# Mutating a nanobody against an OST-HTH/LOTUS domain protein

The starting design was a nanobody (VHH) set against an OST-HTH/LOTUS domain-containing protein from Sphingomonadaceae. All structures and binding effects described here are model predictions, not experimental findings.

Target sequence: MKKPPTAAVPLIRTALAQLDDLDSWHSLGAVGSRLNVLLSDFDPRTYGCSKLLSLIEKSGAFNVRRDDLRVYIRPKKD

Starting nanobody: QVQLQESGGGLVQAGGSLRLSCAASGRTFSIDYMGWFRQAPGKEREFVATISWDTGSAYYTDSVKGRFTISRDNAKNTVYLQMNSLKPDDTAVYYCAAERFIDNWWSTELIPLYWGQGTQVTVSS

In silico complex, binder last:
Amino acid sequence: MKKPPTAAVPLIRTALAQLDDLDSWHSLGAVGSRLNVLLSDFDPRTYGCSKLLSLIEKSGAFNVRRDDLRVYIRPKKD
Amino acid sequence: QVQLQESGGGLVQAGGSLRLSCAASGRTFSIDYMGWFRQAPGKEREFVATISWDTGSAYYTDSVKGRFTISRDNAKNTVYLQMNSLKPDDTAVYYCAAERFIDNWWSTELIPLYWGQGTQVTVSS
Repeated sequence: MKKPPTAAVPLIRTALAQLDDLDSWHSLGAVGSRLNVLLSDFDPRTYGCSKLLSLIEKSGAFNVRRDDLRVYIRPKKD
Repeated sequence: QVQLQESGGGLVQAGGSLRLSCAASGRTFSIDYMGWFRQAPGKEREFVATISWDTGSAYYTDSVKGRFTISRDNAKNTVYLQMNSLKPDDTAVYYCAAERFIDNWWSTELIPLYWGQGTQVTVSS
């Protein structure tokens, strides 16, 4: 049974917080590596997504920025 | 294994608009993003805009935000770049590119694997 993309938000926020300041821009690779440390069986396919970035985009909880070929994310502010 | 066919370039006066199209054929299921790069004479190629094949999320370089809009039609395997409020600085050869993440599900860097032939956009003052 697949979970909705929003169900991944707490885990992704935890990964961001462990990398540095939660509200900083973090590279997608750093986030992915930290997620793997937090949950060794983490897999975007659990949430119906084939890629981590797709999961982040569909979750709606993160700002995404692209700098040429590199992708960075941070939580949306409310 | 992916072929890209561009169209829509041309000559336009400053403040005008153009719409570029890029049709993809072949093994398109392997593409993560499709979008546009441009190269002005004497300059390096630069990223312009890209759109996720899966989610439709669009990303732009800062100099085109608010003026350019990228969109996709997955049924036709085609992306479009609507270019409004064109400036002479937008003059360049625009290349369609199909991009893929390197390696696995958490890859950090997109690689433009396939390129179109390029279409000239010229903006006169």

Numbering runs sequentially along each chain, without an antibody scheme, and residues belong to the nanobody unless marked as the target's.

CDR1 and CDR2 met the target helix bearing L53, S54, E57 and K58. CDR3 spread across target L28, G29, G32, S33, F42 and P44, and its E99 paired with target R66 on a strand. Framework residues F47 and F37 rested on target R66 and L69, respectively. Each trial mutated the baseline, the best design so far, which was initially this one.

## Trial 1: D32N/D54N/S57G

D32 in CDR1 grazed target K51. In CDR2, D54 formed a salt bridge with target K58 and a hydrogen bond to target S54, while S57 lay against target E57. Of the baseline and the variant, the better predicted binder was the baseline. The variant could not be placed confidently, but removing negative charge beside target lysines plausibly weakened their attraction.

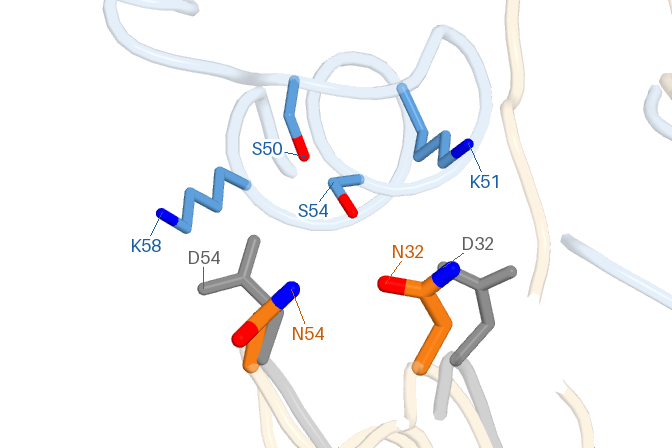
D54N and D32N overlaid on the baseline pose near target K51, S54 and K58, with old side chains gray, new ones orange and target residues blue. In every panel, a dashed line is a polar contact in that particular model; the description keeps to bonds found in a majority of the models.

## Trial 2: F29D/W53L

Neither F29 in CDR1 nor W53 in CDR2 held a steady target contact. Introducing these mutations kept predicted affinity about the same, and the baseline was retained. The variant's pose was uncertain, though the result fits side chains contributing little to the interface.

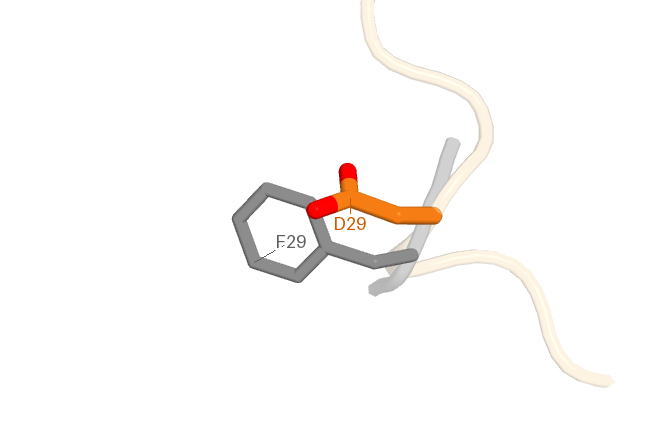
F29D, with no target residue close enough to draw.

## Trial 3: E99D/N104V/S107W

Within CDR3, E99 formed a salt bridge with target R66, whereas N104 and S107 had no steady partners. Grafting the mutations onto the baseline loosened its predicted grip. No reliable pose emerged. Aspartate keeps glutamate's charge but is one carbon shorter, so it may have fallen short of the arginine.

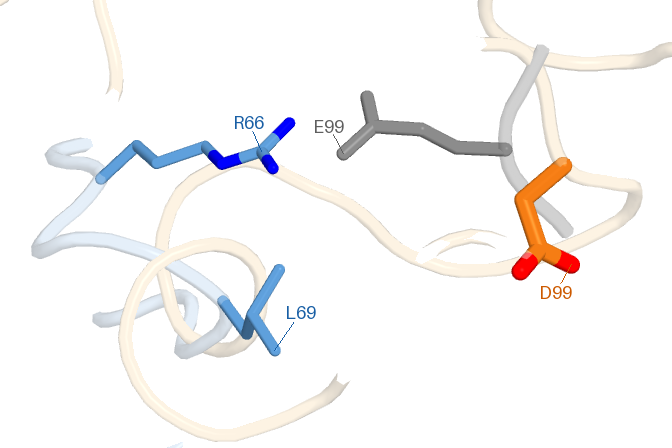
E99D overlaid on the baseline pose near target R66 and L69.

## Trial 4: Y59I/S107L

Y59 in CDR2 hydrogen-bonded to target E57 and lay against target V64 and R66, while S107 made no lasting contact. The baseline was predicted to bind better than the variant, whose placement was unsure. Isoleucine has neither tyrosine's hydroxyl nor its flat ring, making Y59I the likelier cause.

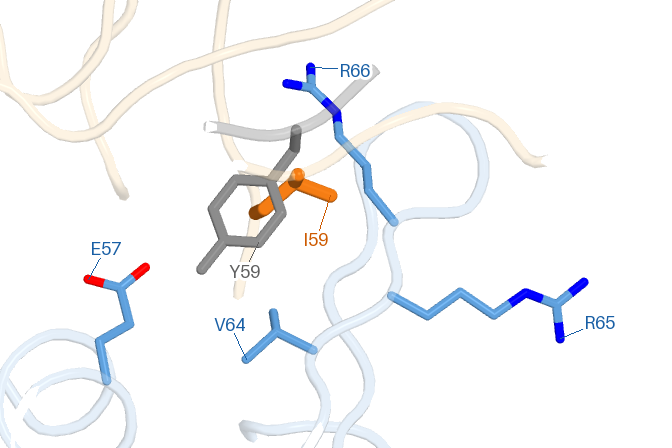
Y59I near target E57, V64 and R66.

## Trial 5: Y33L/D54N/L110F

Y33 in CDR1 leaned on target L53 and hydrogen-bonded to target E57. D54 paired with target K58, and L110 in CDR3 brushed target R66, L69 and V71. Introducing the three mutations lowered predicted affinity. Without a dependable pose, the loss of Y33's hydroxyl and D54's charge is only a candidate explanation.

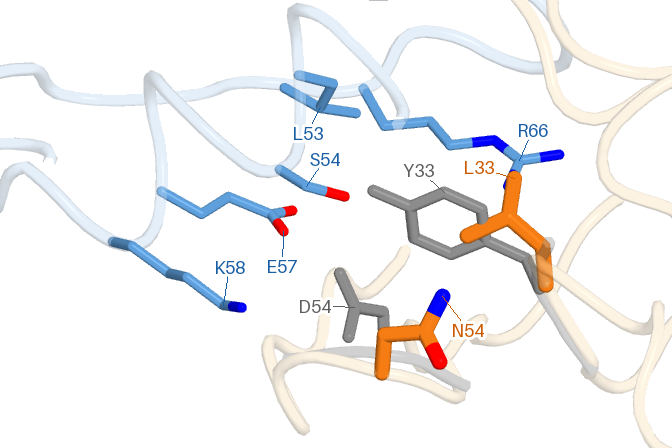
D54N and Y33L overlaid on the baseline pose near target L53, E57 and K58.

## Trial 6: D54L/F101W

D54 engaged target S54 and K58, and F101 in CDR3 sat against target L28 and L53. Grafting on this pair weakened the modelled grip and left the pose unresolved. Leucine cannot form a salt bridge, and tryptophan may have been too bulky beside the target's leucines.

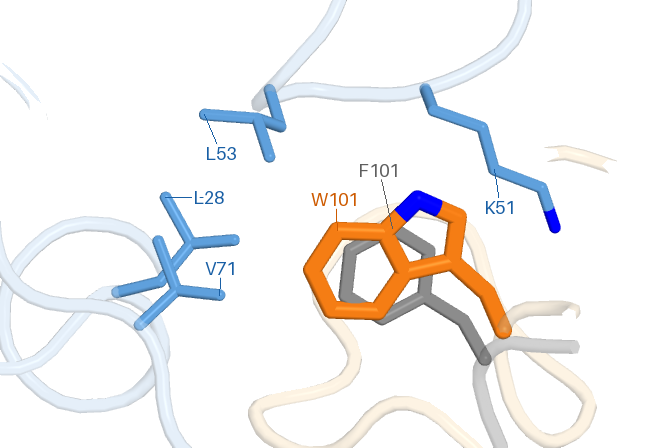
F101W near target L28, K51, L53 and V71.

## Trial 7: Y33K/D54L/L110I

Y33 touched target L53 and E57, D54 bonded to target S54 and K58, and L110 skimmed target R66, L69 and V71. Of the two designs, the baseline was the better predicted binder. The variant had no convincing placement. Lysine could in principle pair with target E57, but that apparently did not offset losing a ring and an acid.

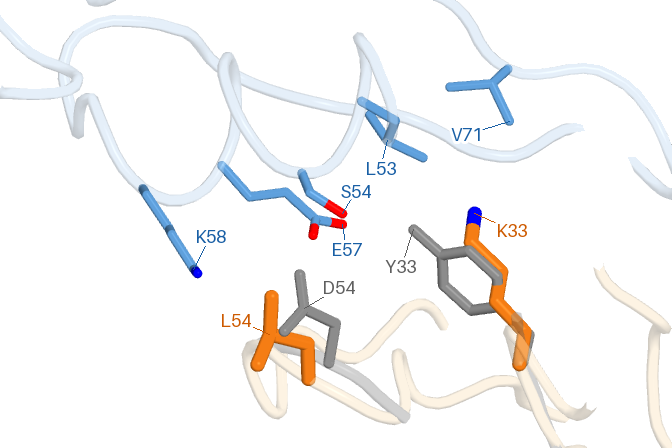
D54L and Y33K overlaid on the baseline pose near target L53, E57 and K58.

## Trial 8: S57A/L110F

S57 rested on target E57, and L110 made only glancing contact with target R66, L69 and V71. Introducing these mutations raised predicted affinity greatly, and the variant became the baseline.

A57 still touched target E57. F110 packed against target R66, L69 and V71, and its backbone hydrogen-bonded to that of target L69. Elsewhere, F101 reached target V71, D32 gained a salt bridge with target K51, and R100 came near that same lysine, a pairing of like charges.

The broad ring probably filled a patch that leucine only skimmed, although S57A may share the credit. L110F also appeared in trial 5, where its companion mutations may have masked a benefit.

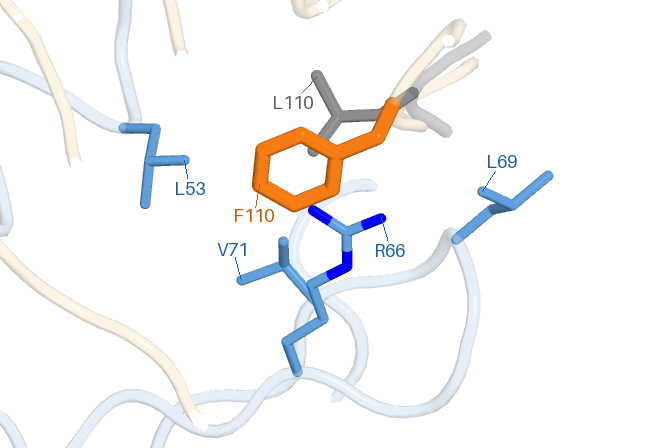
L110F near target R66, L69 and V71.

## Trial 9: D54E/F110E

D54 paired with target K58, and F110 covered target R66, L69 and V71. Grafting these mutations onto the new baseline loosened its predicted grip severely. No trustworthy pose was found. D54E preserved charge, so the likelier problem was placing an acid on a largely hydrophobic patch, despite the nearby arginine.

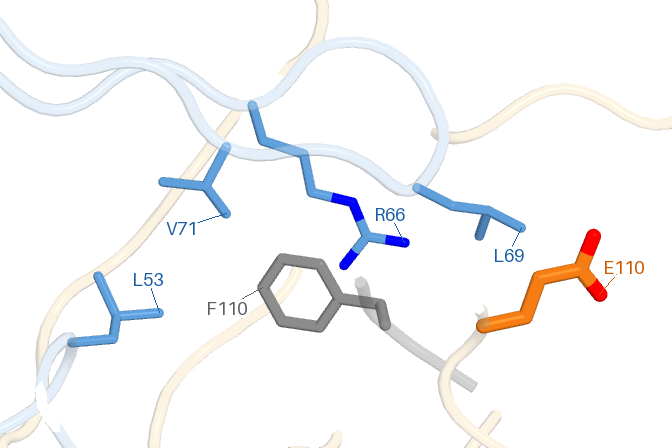
F110E overlaid on the baseline pose near target R66, L69 and V71.

## Trial 10: T55F/F110D

T55 in CDR2 nestled against target S54, E57 and K58 and hydrogen-bonded to that glutamate. F110 lay on target R66, L69 and V71. The baseline was by far the better predicted binder, and the variant's pose was uncertain. Exchanging a hydroxyl for a ring at a polar site, and a ring for an acid at a greasy one, probably mismatched both.

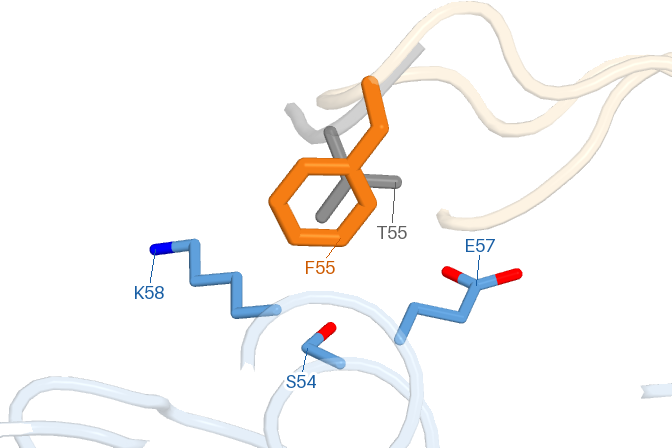
T55F near target S54, E57 and K58.

## Trial 11: Y33H/D54F/F101M

Y33 contacted target L53 and E57, and D54 paired with target K58. F101 packed against target L28, L53 and V71, with a backbone hydrogen bond to target K51. Introducing the mutations lowered predicted affinity sharply.

H33 only grazed target L53, and F54 had no steady partner. M101 kept target K51 and L53 but lost L28 and V71. D103 and T108 lost hydrogen bonds to the target backbone. Thinner packing and lost polar bonds probably outweighed a new contact between E109 and target R70.

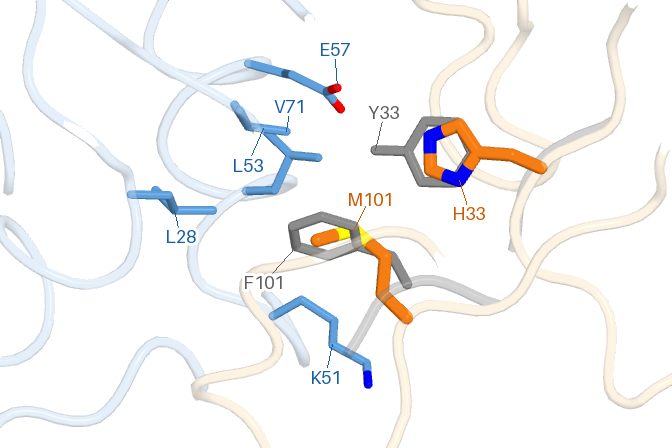
F101M and Y33H near target L28, L53, E57 and V71.

## Trial 12: F29D/I102T/S107N

F29 in CDR1, and I102 and S107 in CDR3, all lacked steady target contacts. Grafting on the mutations improved the predicted grip, and this variant became the baseline.

T102 brushed target K51, while D29 and N107 remained without partners. R100 no longer sat close to target K51, which may have relieved repulsion. The contacts explain little beyond that, and no single mutation can be credited.

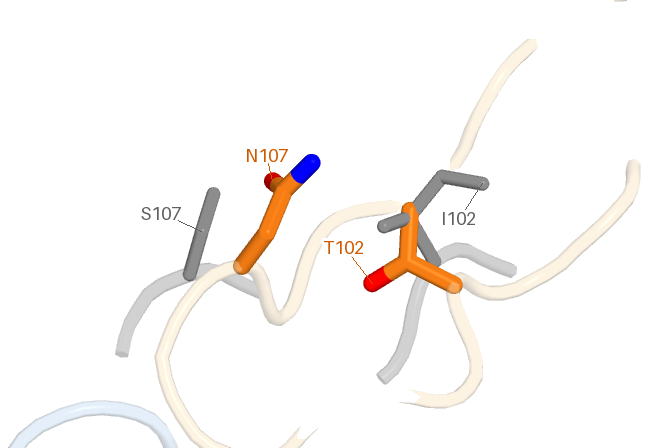
I102T and S107N, with no target residue close enough to draw.

## Trial 13: S52R/A57Y/Y59F

In CDR2, S52 grazed target E57 and A57 rested on it. Y59 hydrogen-bonded to it and also lay against target V64 and R66. The baseline was predicted to bind far better than the variant, which could not be positioned reliably. Larger side chains may have crowded the glutamate, while Y59F removed a hydroxyl that had bonded to it.

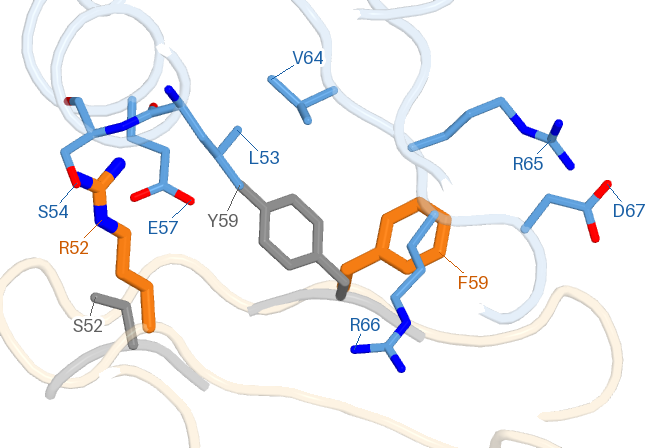
Y59F and S52R overlaid on the baseline pose near target E57, V64 and R66.

## Trial 14: Y33I/D54R/F101K

Y33 met target L53 and E57, D54 paired with target K58, and F101 packed on target L28, L53 and V71. Introducing these mutations greatly lowered predicted affinity, with no clear pose. Arginine would be expected to repel target K58, lysine would bring charge into a hydrophobic patch, and isoleucine cannot replace tyrosine's hydrogen bond.

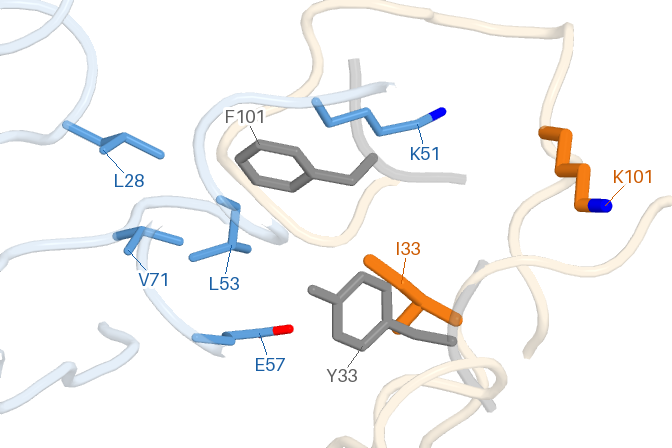
F101K and Y33I overlaid on the baseline pose near target L28, L53, E57 and V71.

## Trial 15: A58T/N107S/F110I

A58 in CDR2 and N107 had no steady partners, while F110 covered target R66, L69 and V71. Grafting on the mutations loosened the predicted grip substantially.

T58 found no partner, and S107 brushed target L28. I110 kept target R66 and L69 but lost V71 and the backbone hydrogen bond. F101 also lost target V71 and its bond to target K51. This suggests that hydrophobicity alone was insufficient at position 110, and that the ring helped seat neighboring CDR3 residues.

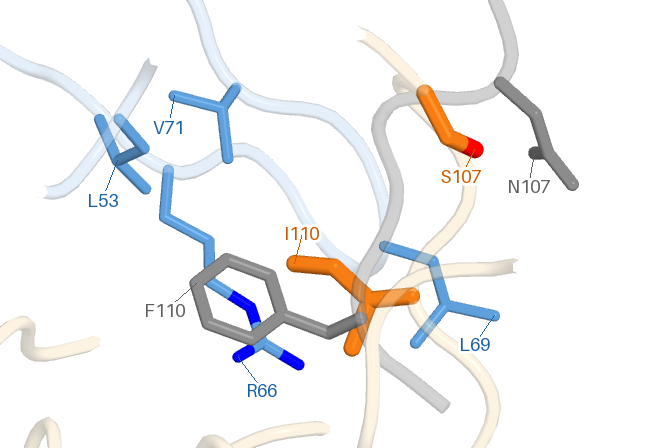
F110I and N107S, shown with target R66, L69 and V71.

## Trial 16: Y33D/F101M

Y33 and F101 both rested on target L53, with Y33 also bonding to target E57 and F101 reaching target L28, K51 and V71. Of the two designs, the baseline was much the better predicted binder.

D33 formed a salt bridge with target K51, but M101 held no steady contact. D54 and E99 lost their salt bridges with target K58 and R66, although S52 and D54 gained hydrogen bonds. Removing both rings probably let the nanobody shift, at a cost the new bonds could not repay.

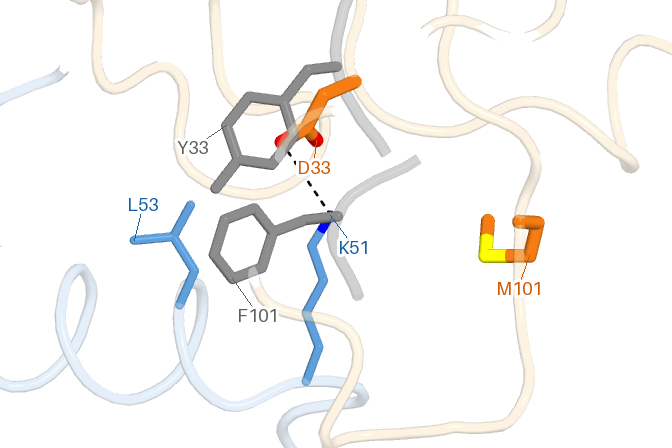
F101M and Y33D near target K51 and L53, with the old binder overlaid on the new pose.

## Trial 17: D54L/F110W/P112Q

D54 paired with target K58, F110 covered target R66, L69 and V71, and P112 in CDR3 touched target L69. Introducing the mutations reduced predicted affinity heavily, and the pose was doubtful. Tryptophan may have overfilled the patch, but the loss of D54's charge or proline's rigidity could equally explain the result.

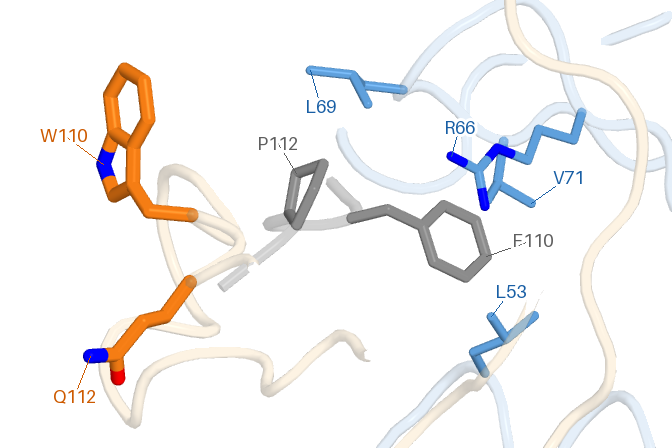
F110W and P112Q overlaid on the baseline pose near target R66, L69 and V71.

## Trial 18: Y33D/Y59R/D103S

Y33 and Y59 hydrogen-bonded to target E57 while packing on target L53 and on target V64 and R66, respectively. D103 in CDR3 lay against target K51. Grafting on these mutations left the predicted grip far looser, with no secure pose. Target E57 presumably lost its tyrosine partners, and R59 may have been repelled by target R66.

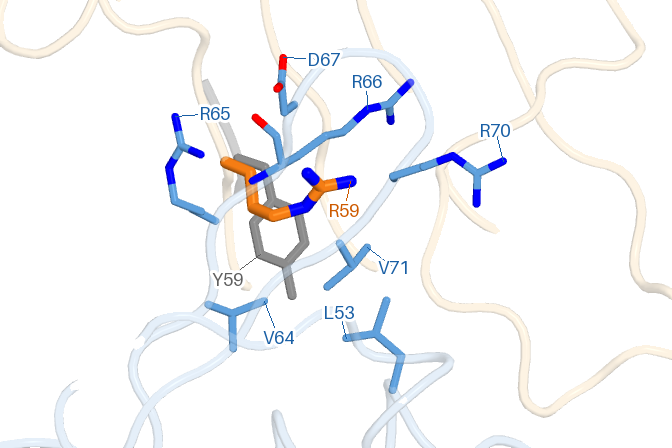
Y59R overlaid on the baseline pose near target V64, R65 and R66.

## The final design

The best design was the trial 12 variant, carrying F29D/S57A/I102T/S107N/L110F relative to the start. It was predicted to bind far better than the starting nanobody, with moderate confidence in its interface.

Final nanobody: QVQLQESGGGLVQAGGSLRLSCAASGRTDSIDYMGWFRQAPGKEREFVATISWDTGAAYYTDSVKGRFTISRDNAKNTVYLQMNSLKPDDTAVYYCAAERFTDNWWNTEFIPLYWGQGTQVTVSS

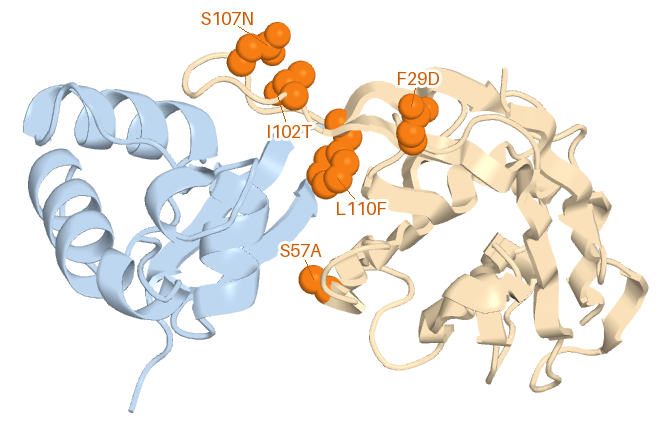
The final complex, with the target pale blue, the nanobody pale orange and side chains that differ from the start as orange spheres.

## What this target wants from a binder

The predictions favored phenylalanine at positions 101 and 110, covering target L28, L53, L69, V71 and the flank of R66. Variants with charged, aliphatic or larger replacements fared worse than their baselines. W105 extended the CDR3 surface onto target G32, F42, P44 and L52, though it was never mutated.

Around target E57, the predictions favored hydroxyl groups from Y33, T55 and Y59, with the tyrosine rings adding packing, and a small alanine at position 57. They also favored acids facing the target's basic residues: D32 with target K51, D54 with target K58 and E99 with target R66. Framework D62 paired with target R65 in the final model. Every variant that replaced D54 lost ground.

The predictions argued against removing these rings and acids, crowding target E57, or placing positive charge beside target K51, K58 and R66. Polar residues were accommodated at peripheral positions 29, 102 and 107. Because every trial combined mutations, each single-position preference remains an inference.